User: The target is a STAS/SEC14 domain-containing protein from Sphingobium. The site covers a helix near its C-terminus, the loops at either end, and neighboring strands and loops. The binder is an antibody Fv.

Target sequence: MDKFDIVTEPAYKLIRATLSGFFDGATVAQFGRAVQMASAGMGCQSGEHLLLVDTTRCALQAQDVVGAFQALITDSPLKSKRIAIVTGSSLSRMQVRRILVRDQAMMFDNAADAEQWVLTGTLGAQAA

Starting design: VH: DVQLQESGPGLVKPSQSLSLTCSVTGYSIAKGDLLNWIRQFPGNKLEWMGYILDKDIPVYNPSLKNRVSITRDTSKNQFFLKLNSVTAEDTARYYCTRYVRGPTYWGQGTLVTVSA VL: DIVMTQSQKFMSTSVGDRVSITCKASQNVSSDVAWYQQKPGQSPKLLIYSASKRHTGVPDRFTGSGSGTDFTLTINNMKSEDLADYFCQQKYSRPRTFGAGTKLELK

Computed backbone of the complex, before any changes:
């Protein structure tokens, strides 16, 4: 069973990722490269692609895996314009919060809000 | 409270375009809530057609291909549906809806019949 | 497209009964499911969102449960005013799809 799945929507420069189960460092690296290839495949330069990541099917990750995800966010050559993370539990939110070390990254408890924000940079009424 | 009201022609001829207006009261659409069009066919099947986001970013159901256009006019507090090249299969009750971070609020719906 | 299946098209019930309406998603949709009530000649009315959160003004006899692929709307102490069509909808993935509906009828 794949640990991640990636789909692109080039019209929005959007990368959608679904993560599942437990990751190790090698799988985190594979995921990072797949995101970079998807961004390049859409013709994006750094700061242009949008990234929406569904982690609702993930288990809690080991501390070194959390660190590996942090490194992907900070070190990837093609930076995301915005990163939206969908989380399922309060414990997974704590790990995701540690991963999200960038201004343009936010966490959500449902896919609809995540999609709205990643596409626009706002959440409607809350933004006003 | 917030109300949504659909309006437009009830009868449209095949191959023409269907155009509907949703008038919103009690909420300024400039605040950027997610605004949808949904239709209900004879036999009760519901189909999401698309929505428009803040900054006028539309998102469409792929099944409608390039036939659909959703726009808004924040100065009139209205948003719009245009569906091109209609056939009898587009006969339905059309609803505008507003998604507010979980809850969805529906208009009353307007029946559009596509007939020669 | 994610298919939302309501396997019971019609359900016969009586006032006072406990009624459970099911909805099965063809893929995991997390908890991103809403339930709507529709009476003849009216628009759908939101009952439940996020699988289990009751919308404001909805009587507490309506409850929603489930996550992933299996979802249930339960009506405890069914009343004559609850006779209607009931639809589920997933908001996890585009296009946002609806079940075909379940109609509650009196025995």
């Amino acid at each position: 069973m794949d640990k991640f799945d990636i789909v692109t929507e080039p019209a929005y420069k959007l990368i959608r990722a679904t993560l599942s189960g437990f990751f190790d460092g090698a799988t985190v690296a594979q995921f990072g490269r797949a995101v970079q290839m998807a961004s390049a495949g859409m013709g994006c330069q750094s700061g242009e692609h949008l990234l929406l990541v569904d982690t609702t099917r993930c288990a809690l990750q080991a501390q070194d895996v959390v660190g590996a995800f942090q490194a992907l966010i900070t070190d990837s050559p093609l930076k995301s314009k915005r990163i939206a993370i969908v989380t399922g539990s309060s414990l997974s939110r704590m790990q995701v919060r540690r991963i999200l070390v960038r201004d343009q990254a936010m966490m959500f408890d449902n896919a609809a809000d995540a999609e709205q924000w990643v596409l626009t940079g706002t959440l409607g009424a809350q933004a006003a | 409270d917030v109300q949504l009201q659909e309006s437009g022609p009830g009868l449209v001829k095949p191959s023409q375009s269907l155009s509907l207006t949703c008038s919103v009261t009690g909420y300024s659409i400039a605040k950027g809530d997610l605004l949808n069009w949904i239709r209900q066919f004879p036999g009760n099947k519901l189909e999401w057609m698309g929505y428009i986001l803040d900054k006028d970013i539309p998102v469409y159901n792929p099944s409608l291909k390039n036939r659909v256009s959703i726009t808004r006019d924040t100065s009139k507090n209205q948003f719009f549906l245009k569906l091109n090249s209609v056939t009898a299969e587009d006969t339905a009750r059309y609803y505008c809806t507003r998604y507010v971070r979980g809850p969805t609020y529906w208009g009353q719906g307007t029946l559009v019949t596509v007939s020669a | 497209d994610i298919v939302m299946t309501q396997s019971q098209k019609f359900m016969s019930t009586s006032v006072g009964d406990r009624v459970s309406i099911t909805c099965k998603a063809s893929q995991n949709v997390s908890s991103d499911v809403a339930w709507y009530q529709q009476k003849p000649g009216q628009s759908p009315k939101l009952l439940i969102y996020s699988a289990s959160k009751r919308h404001t003004g909805v009587p507490d006899r309506f409850t929603g449960s489930g996550s992933g692929t299996d979802f249930t709307l339960t009506i405890n102490n069914m009343k004559s005013e609850d006779l209607a069509d009931y639809f589920c909808q997933q908001k996890y993935s585009r296009p946002r799809t609806f079940g075909a509906g379940t109609k509650l009828e009196l025995k």

What does this surface offer?

Reply: The helix carries acidic D113 and E115, polar Q116 and T120, and nonpolar A111, A112 and L119. Nearby strands add E9 and D54. Target residues have no prefix, while H: and L: mark the antibody's heavy and light chains, each numbered sequentially. All structures and outcomes here are computed rather than measured, and may be mistaken.

User: The first trial is L:R94E/L:R96L, in CDR-L3. How does it fare?

Reply: It scores far below the starting design, which remains the baseline, meaning the best design so far. Both arginines form salt bridges with E115, and L:R94 also pairs with E9. The variant cannot be placed reliably on the target. Removing positive charges and adding an acid beside these glutamates probably explains this, though the mutations' effects cannot be separated.

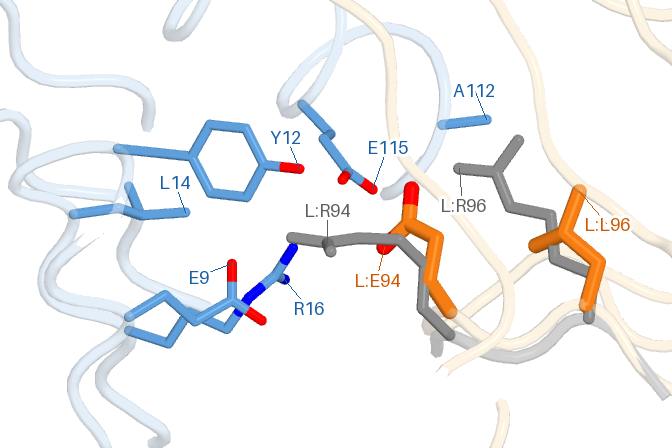
L:R94E/L:R96L overlaid on the earlier pose near E9, R16 and E115, with old side chains gray, new ones orange and target residues blue. Only one of the repeated predictions is pictured each time, with dashes for its possible hydrogen bonds; a bond that most other predictions lack is treated as absent in the text.

User: What about H:Y51E, in CDR-H2?

Reply: That scores far below the baseline. The tyrosine hydrogen-bonds to E115, and with glutamate no dependable binding arrangement emerges. A carboxylate normally cannot donate that bond and would probably repel E115.

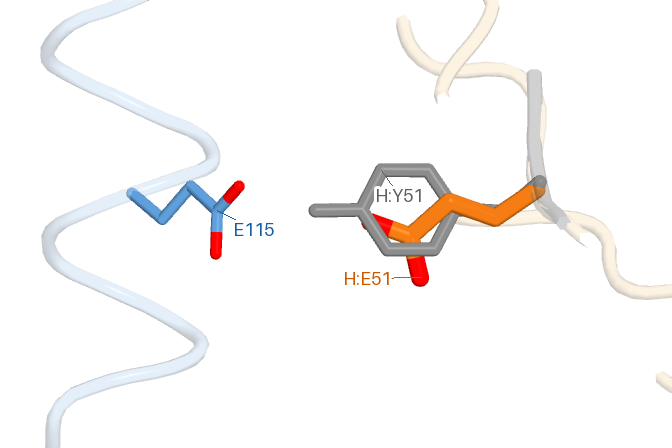
H:Y51E superimposed on the earlier pose beside E115.

User: And H:R101L, in CDR-H3?

Reply: It also lands far below the baseline. The arginine forms a salt bridge with D113, which leucine cannot supply, and the antibody's placement becomes uncertain. This position seems to need a polar or charged tip.

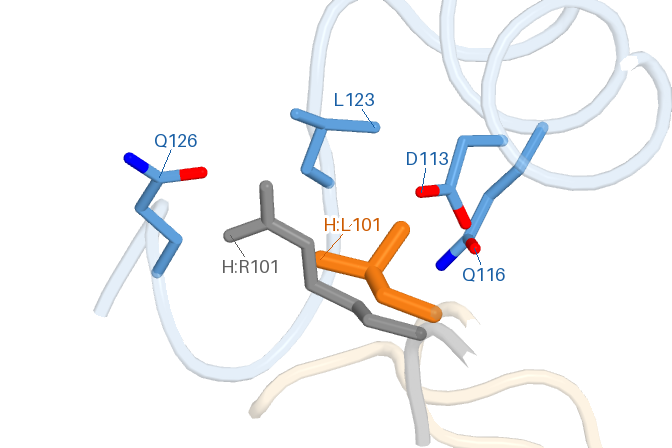
H:R101L laid over the earlier pose, with D113, Q116, L123 and Q126.

User: What does L:S30N do in CDR-L1?

Reply: It scores above the baseline and is carried forward. Serine only grazes T56, whereas asparagine rests against it and hydrogen-bonds to the target's D54 and T56. The slightly longer amide appears to reach partners that the short hydroxyl misses.

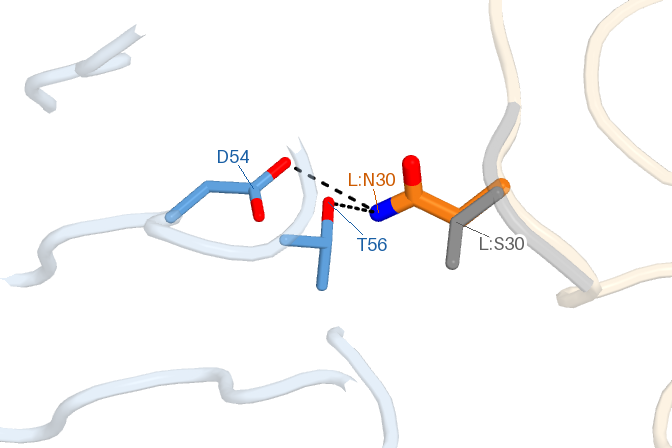
L:S30N beside target residues D54 and T56.

User: How does H:L34N/L:K91R, in CDR-H1 and CDR-L3, compare?

Reply: The pair scores above the baseline, so both mutations stay. Before and after, the heavy-chain position only brushes Q116, and the light-chain position only brushes A111 and A112. Neighboring L:Y92 gains packing against A111, which may help, but the contacts offer no clear explanation and neither mutation can take the credit alone.

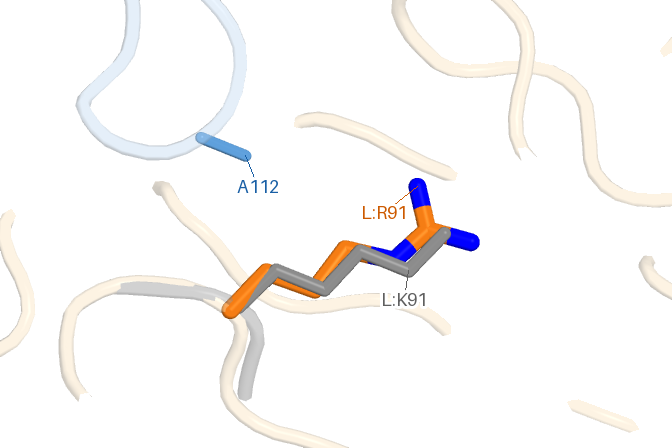
L:K91R near A112.

User: What happens with H:L53E, in CDR-H2?

Reply: The design falls far below the baseline. Leucine nestles against Q116, L119 and T120 on the helix, while the glutamate variant has no trustworthy placement. Burying a charge against this uncharged patch is probably costly.

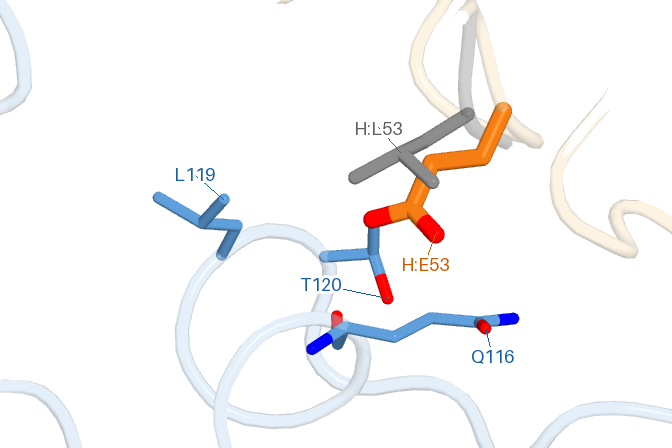
H:L53E overlaid on the earlier pose, facing Q116, L119 and T120.

User: And H:R101S/L:R91K, which changes CDR-H3 and restores the CDR-L3 lysine?

Reply: Together they score far below the baseline. There, H:R101 lies against D113 and L:R91 skims A111 and A112; the variant's docking is too uncertain to assign contacts. The earlier leucine result makes the loss of H:R101 a likely cause, but the reversion may contribute.

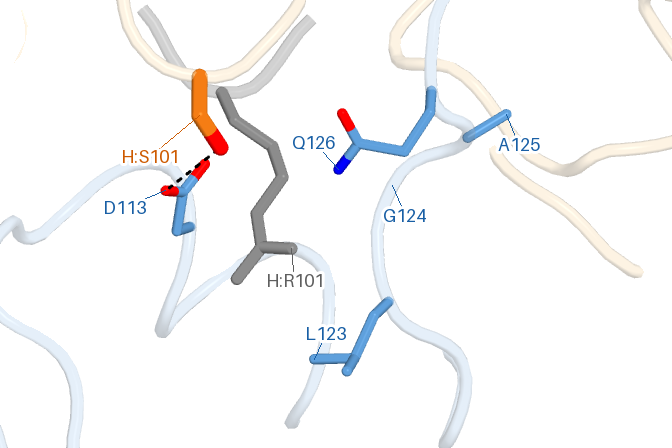
H:R101S with D113 and the loop from L123 to Q126.

User: How about H:Y99T, in CDR-H3?

Reply: It scores below the baseline. Tyrosine covers A112 and hydrogen-bonds to D113, while threonine keeps no lasting contact, presumably because it is too short. H:R101 also loses its packing against D113, and new packing between H:D33 and A125 apparently does not compensate.

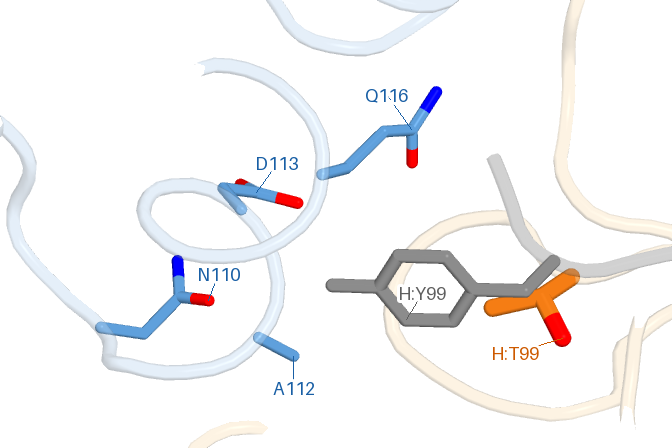
H:Y99T near N110, A112, D113 and Q116.

User: What comes of H:K55F, in CDR-H2?

Reply: This trial ends far below the baseline. Lysine hydrogen-bonds to the backbone of T120, whereas phenylalanine merely leans on that residue. H:I57 shifts from T120 to Y12, L:N30 loses its bond to the target's D54, and L:Y92 leaves A111. Trading a hydrogen-bond donor for a bulky ring seems to disturb the fit of both chains.

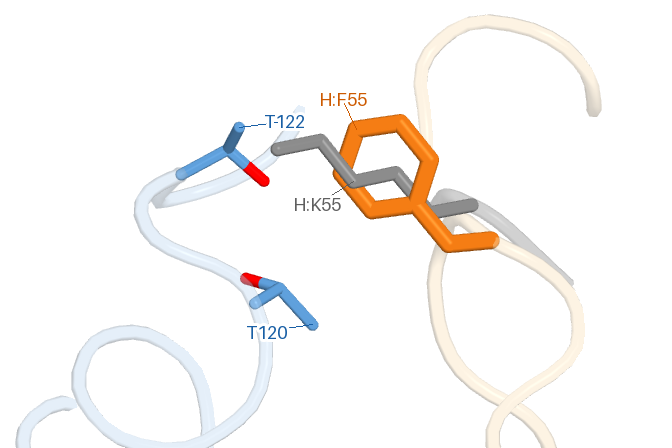
H:K55F next to T120 and T122.

User: And L:D32S, in CDR-L1?

Reply: Serine scores below the baseline. Aspartate sits against N110 and hydrogen-bonds to the backbone of A111, but serine hardly reaches either. Backbone NH groups are exposed at the start of a helix, which probably makes a carboxylate welcome here despite the target's many acids.

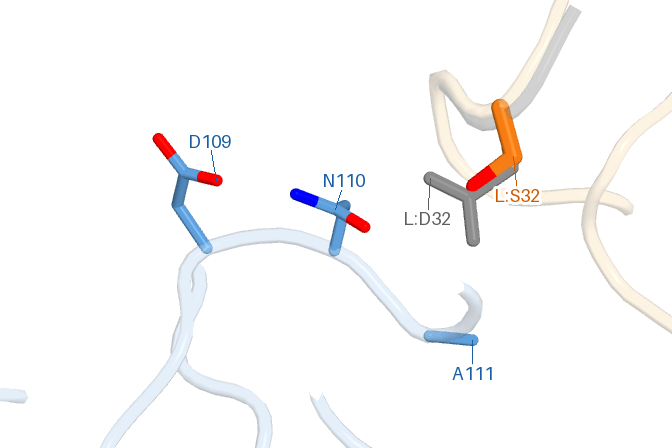
L:D32S with D109, N110 and A111.

User: What does L:N30Y do in the same loop?

Reply: It drops the design far below the baseline. Tyrosine keeps the packing on T56, hydrogen-bonds to it, and engages R57 through packing and a bond to its backbone. However, the asparagine's bond to the target's D54 is gone. That particular partner, or a compact fit, may matter more than the added contacts.

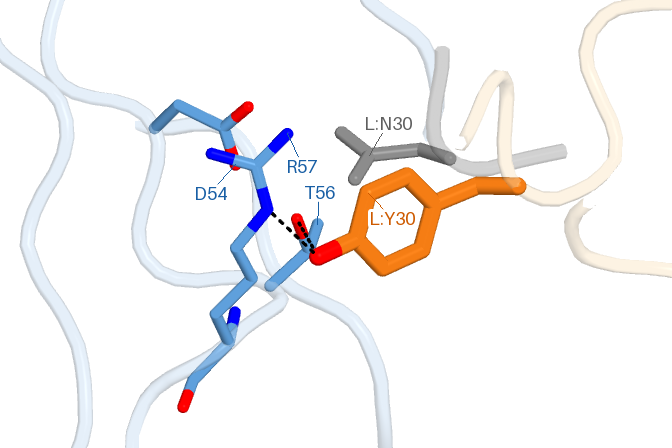
L:N30Y among target residues D54, T56 and R57.

User: How does H:P58A, in CDR-H2, fare?

Reply: It scores above the baseline and is kept. In the baseline, proline scarcely meets Y12; with alanine, the backbone hydrogen-bonds to Y12, as it does in the starting design. Elsewhere, H:G32 gains a backbone-to-backbone bond with G124, H:N34 bonds to Q116, and L:Y92 settles against the target's D54. Removing the proline's constraint may let the antibody seat better.

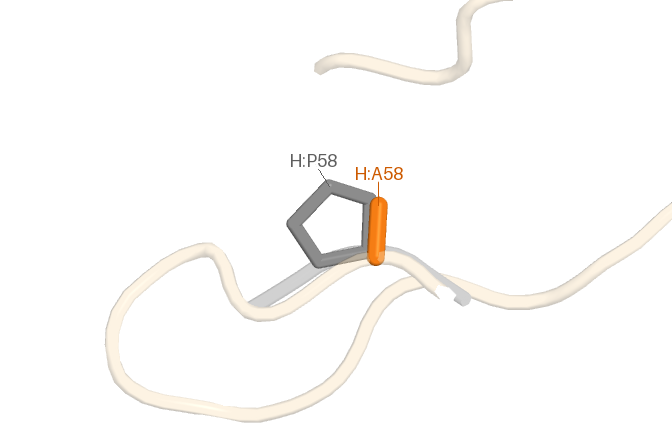
H:P58A, with no target residue near enough to be drawn.

User: What about H:L53H, also in CDR-H2?

Reply: Histidine comes in far below the baseline. It retains leucine's packing against Q116 and T120 but loses L119. The bonds from H:G32 to G124 and H:N34 to Q116 disappear, as does the packing of H:D54 on T120. Together with the glutamate trial, this suggests the patch prefers a nonpolar side chain that reaches L119.

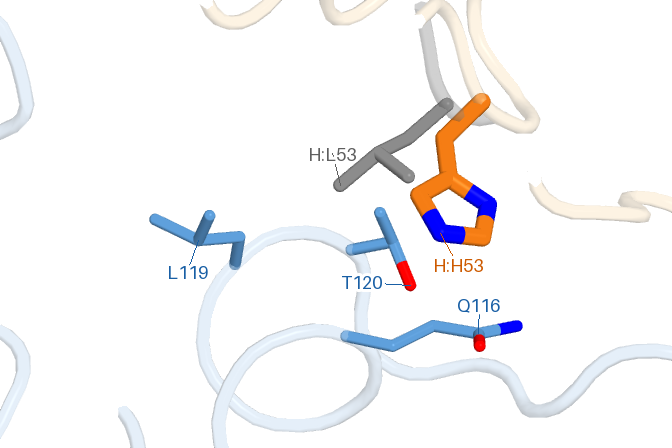
H:L53H facing Q116, L119 and T120.

User: And H:N34S/L:K53N, in CDR-H1 and CDR-L2?

Reply: This scores about level with the baseline, which stays unchanged. H:N34 packs against and hydrogen-bonds to Q116, which serine only grazes, and the light-chain mutation removes a faint contact with D109. H:G32 loses its bond to G124, while H:D33 gains one to the backbone of A125. The lost contacts may be minor, or the changes may offset each other.

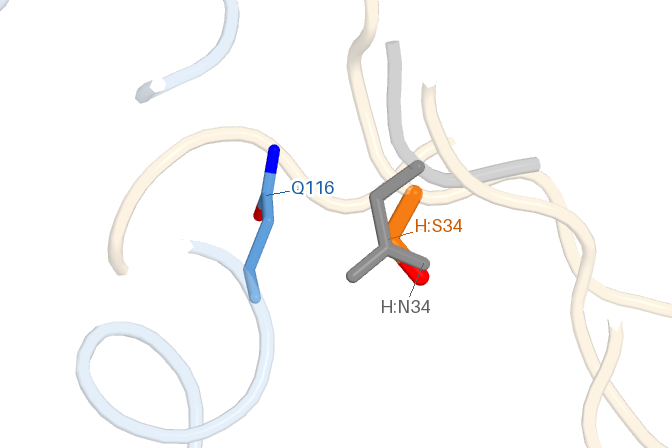
H:N34S beside Q116.

User: What happens with L:N30K, in CDR-L1?

Reply: It scores far below the baseline. Lysine still lies against T56 but loses the hydrogen bonds to the target's D54 and T56, and forms no salt bridge in return. Heavy-chain bonds to Q116, T122 and G124 vanish too. As with tyrosine, a larger side chain seems to fit poorly, even when its charge looks complementary.

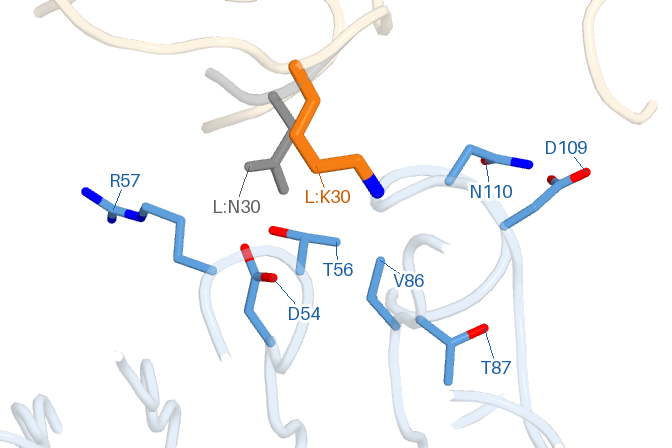
L:N30K with target residues including D54, T56, R57 and D109.

User: How does H:Y27F/L:R94D, in CDR-H1 and CDR-L3, compare?

Reply: The pair scores far below the baseline. H:Y27 has only a glancing contact with A125, whereas L:R94 forms salt bridges with E9 and E115 and lies along the latter. No reliable complex is predicted for the variant. Charge reversal is the likelier cause, echoing the first trial, although neither trial isolates it.

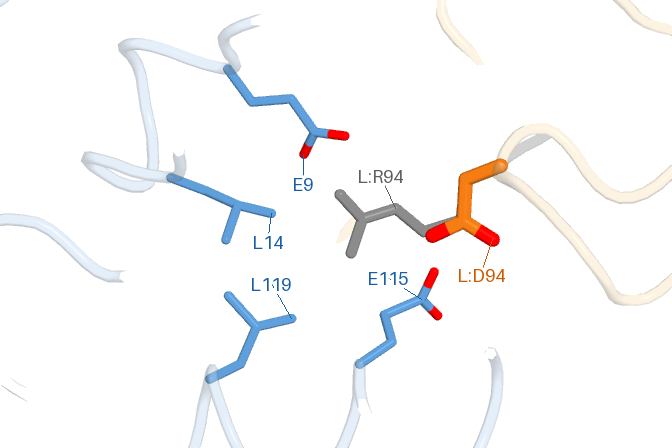
L:R94D superimposed on the earlier pose near E9, L14, E115 and L119.

User: And H:Y99A, in CDR-H3?

Reply: Alanine scores below the baseline. It holds no steady contact, giving up the tyrosine's packing on A112 and bond to D113. H:G32 also loses its bond to G124, and H:R101 its packing against L123. Like threonine, alanine probably cannot span the gap to the helix.

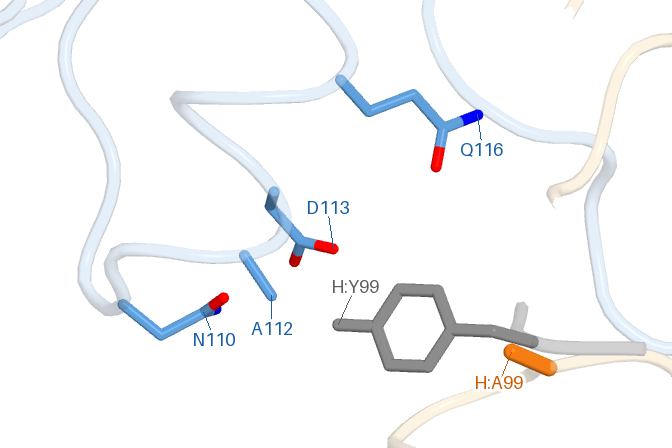
H:Y99A near N110, A112, D113 and Q116.

User: Which design is best overall?

Reply: The one carrying H:L34N/H:P58A/L:S30N/L:K91R. It scores far above the starting design, and its interface is predicted with confidence.

Final design: VH: DVQLQESGPGLVKPSQSLSLTCSVTGYSIAKGDNLNWIRQFPGNKLEWMGYILDKDIAVYNPSLKNRVSITRDTSKNQFFLKLNSVTAEDTARYYCTRYVRGPTYWGQGTLVTVSA VL: DIVMTQSQKFMSTSVGDRVSITCKASQNVNSDVAWYQQKPGQSPKLLIYSASKRHTGVPDRFTGSGSGTDFTLTINNMKSEDLADYFCQQRYSRPRTFGAGTKLELK

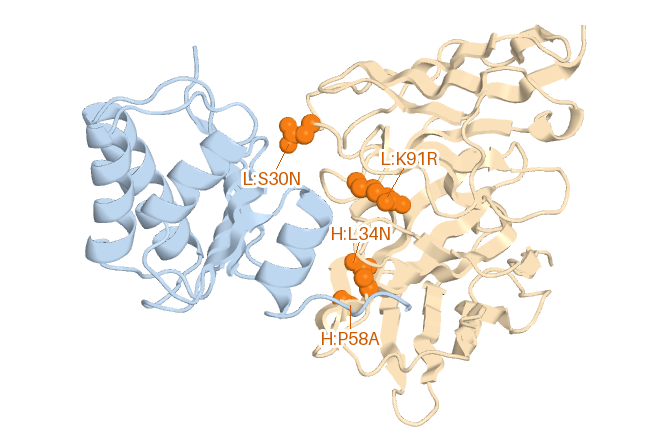
The whole final complex, with the target pale blue, the binder pale orange and side chains that differ from the start as orange spheres.

User: So what does this target want from a binder?

Reply: The predictions favor positive charges and hydrogen-bond donors facing its acids. L:R94 pairs with E9 and E115, and L:R96 and H:Y51 also meet E115, although the light-chain arginines are only changed in paired mutations. Around D113, reach appears important: H:Y99 supplies a ring for A112 and a hydroxyl for D113, while the long H:R101 extends along D113 to L123, G124 and Q126.

The far end of the helix favors nonpolar H:L53 against L119, with a donor, H:K55, for the backbone of T120. Its start favors acidic L:D32 at the backbone of A111. The compact amide of L:N30 suits the target's D54 and T56, and H:A58 does better than proline, apparently through the backbone. H:N34 and L:R91 are favored as a pair.

The predictions argue against placing acids near E9 and E115, putting polar groups at H:L53, shortening H:Y99, H:R101 or L:D32, enlarging L:N30, or exchanging the amine of H:K55 for a nonpolar ring.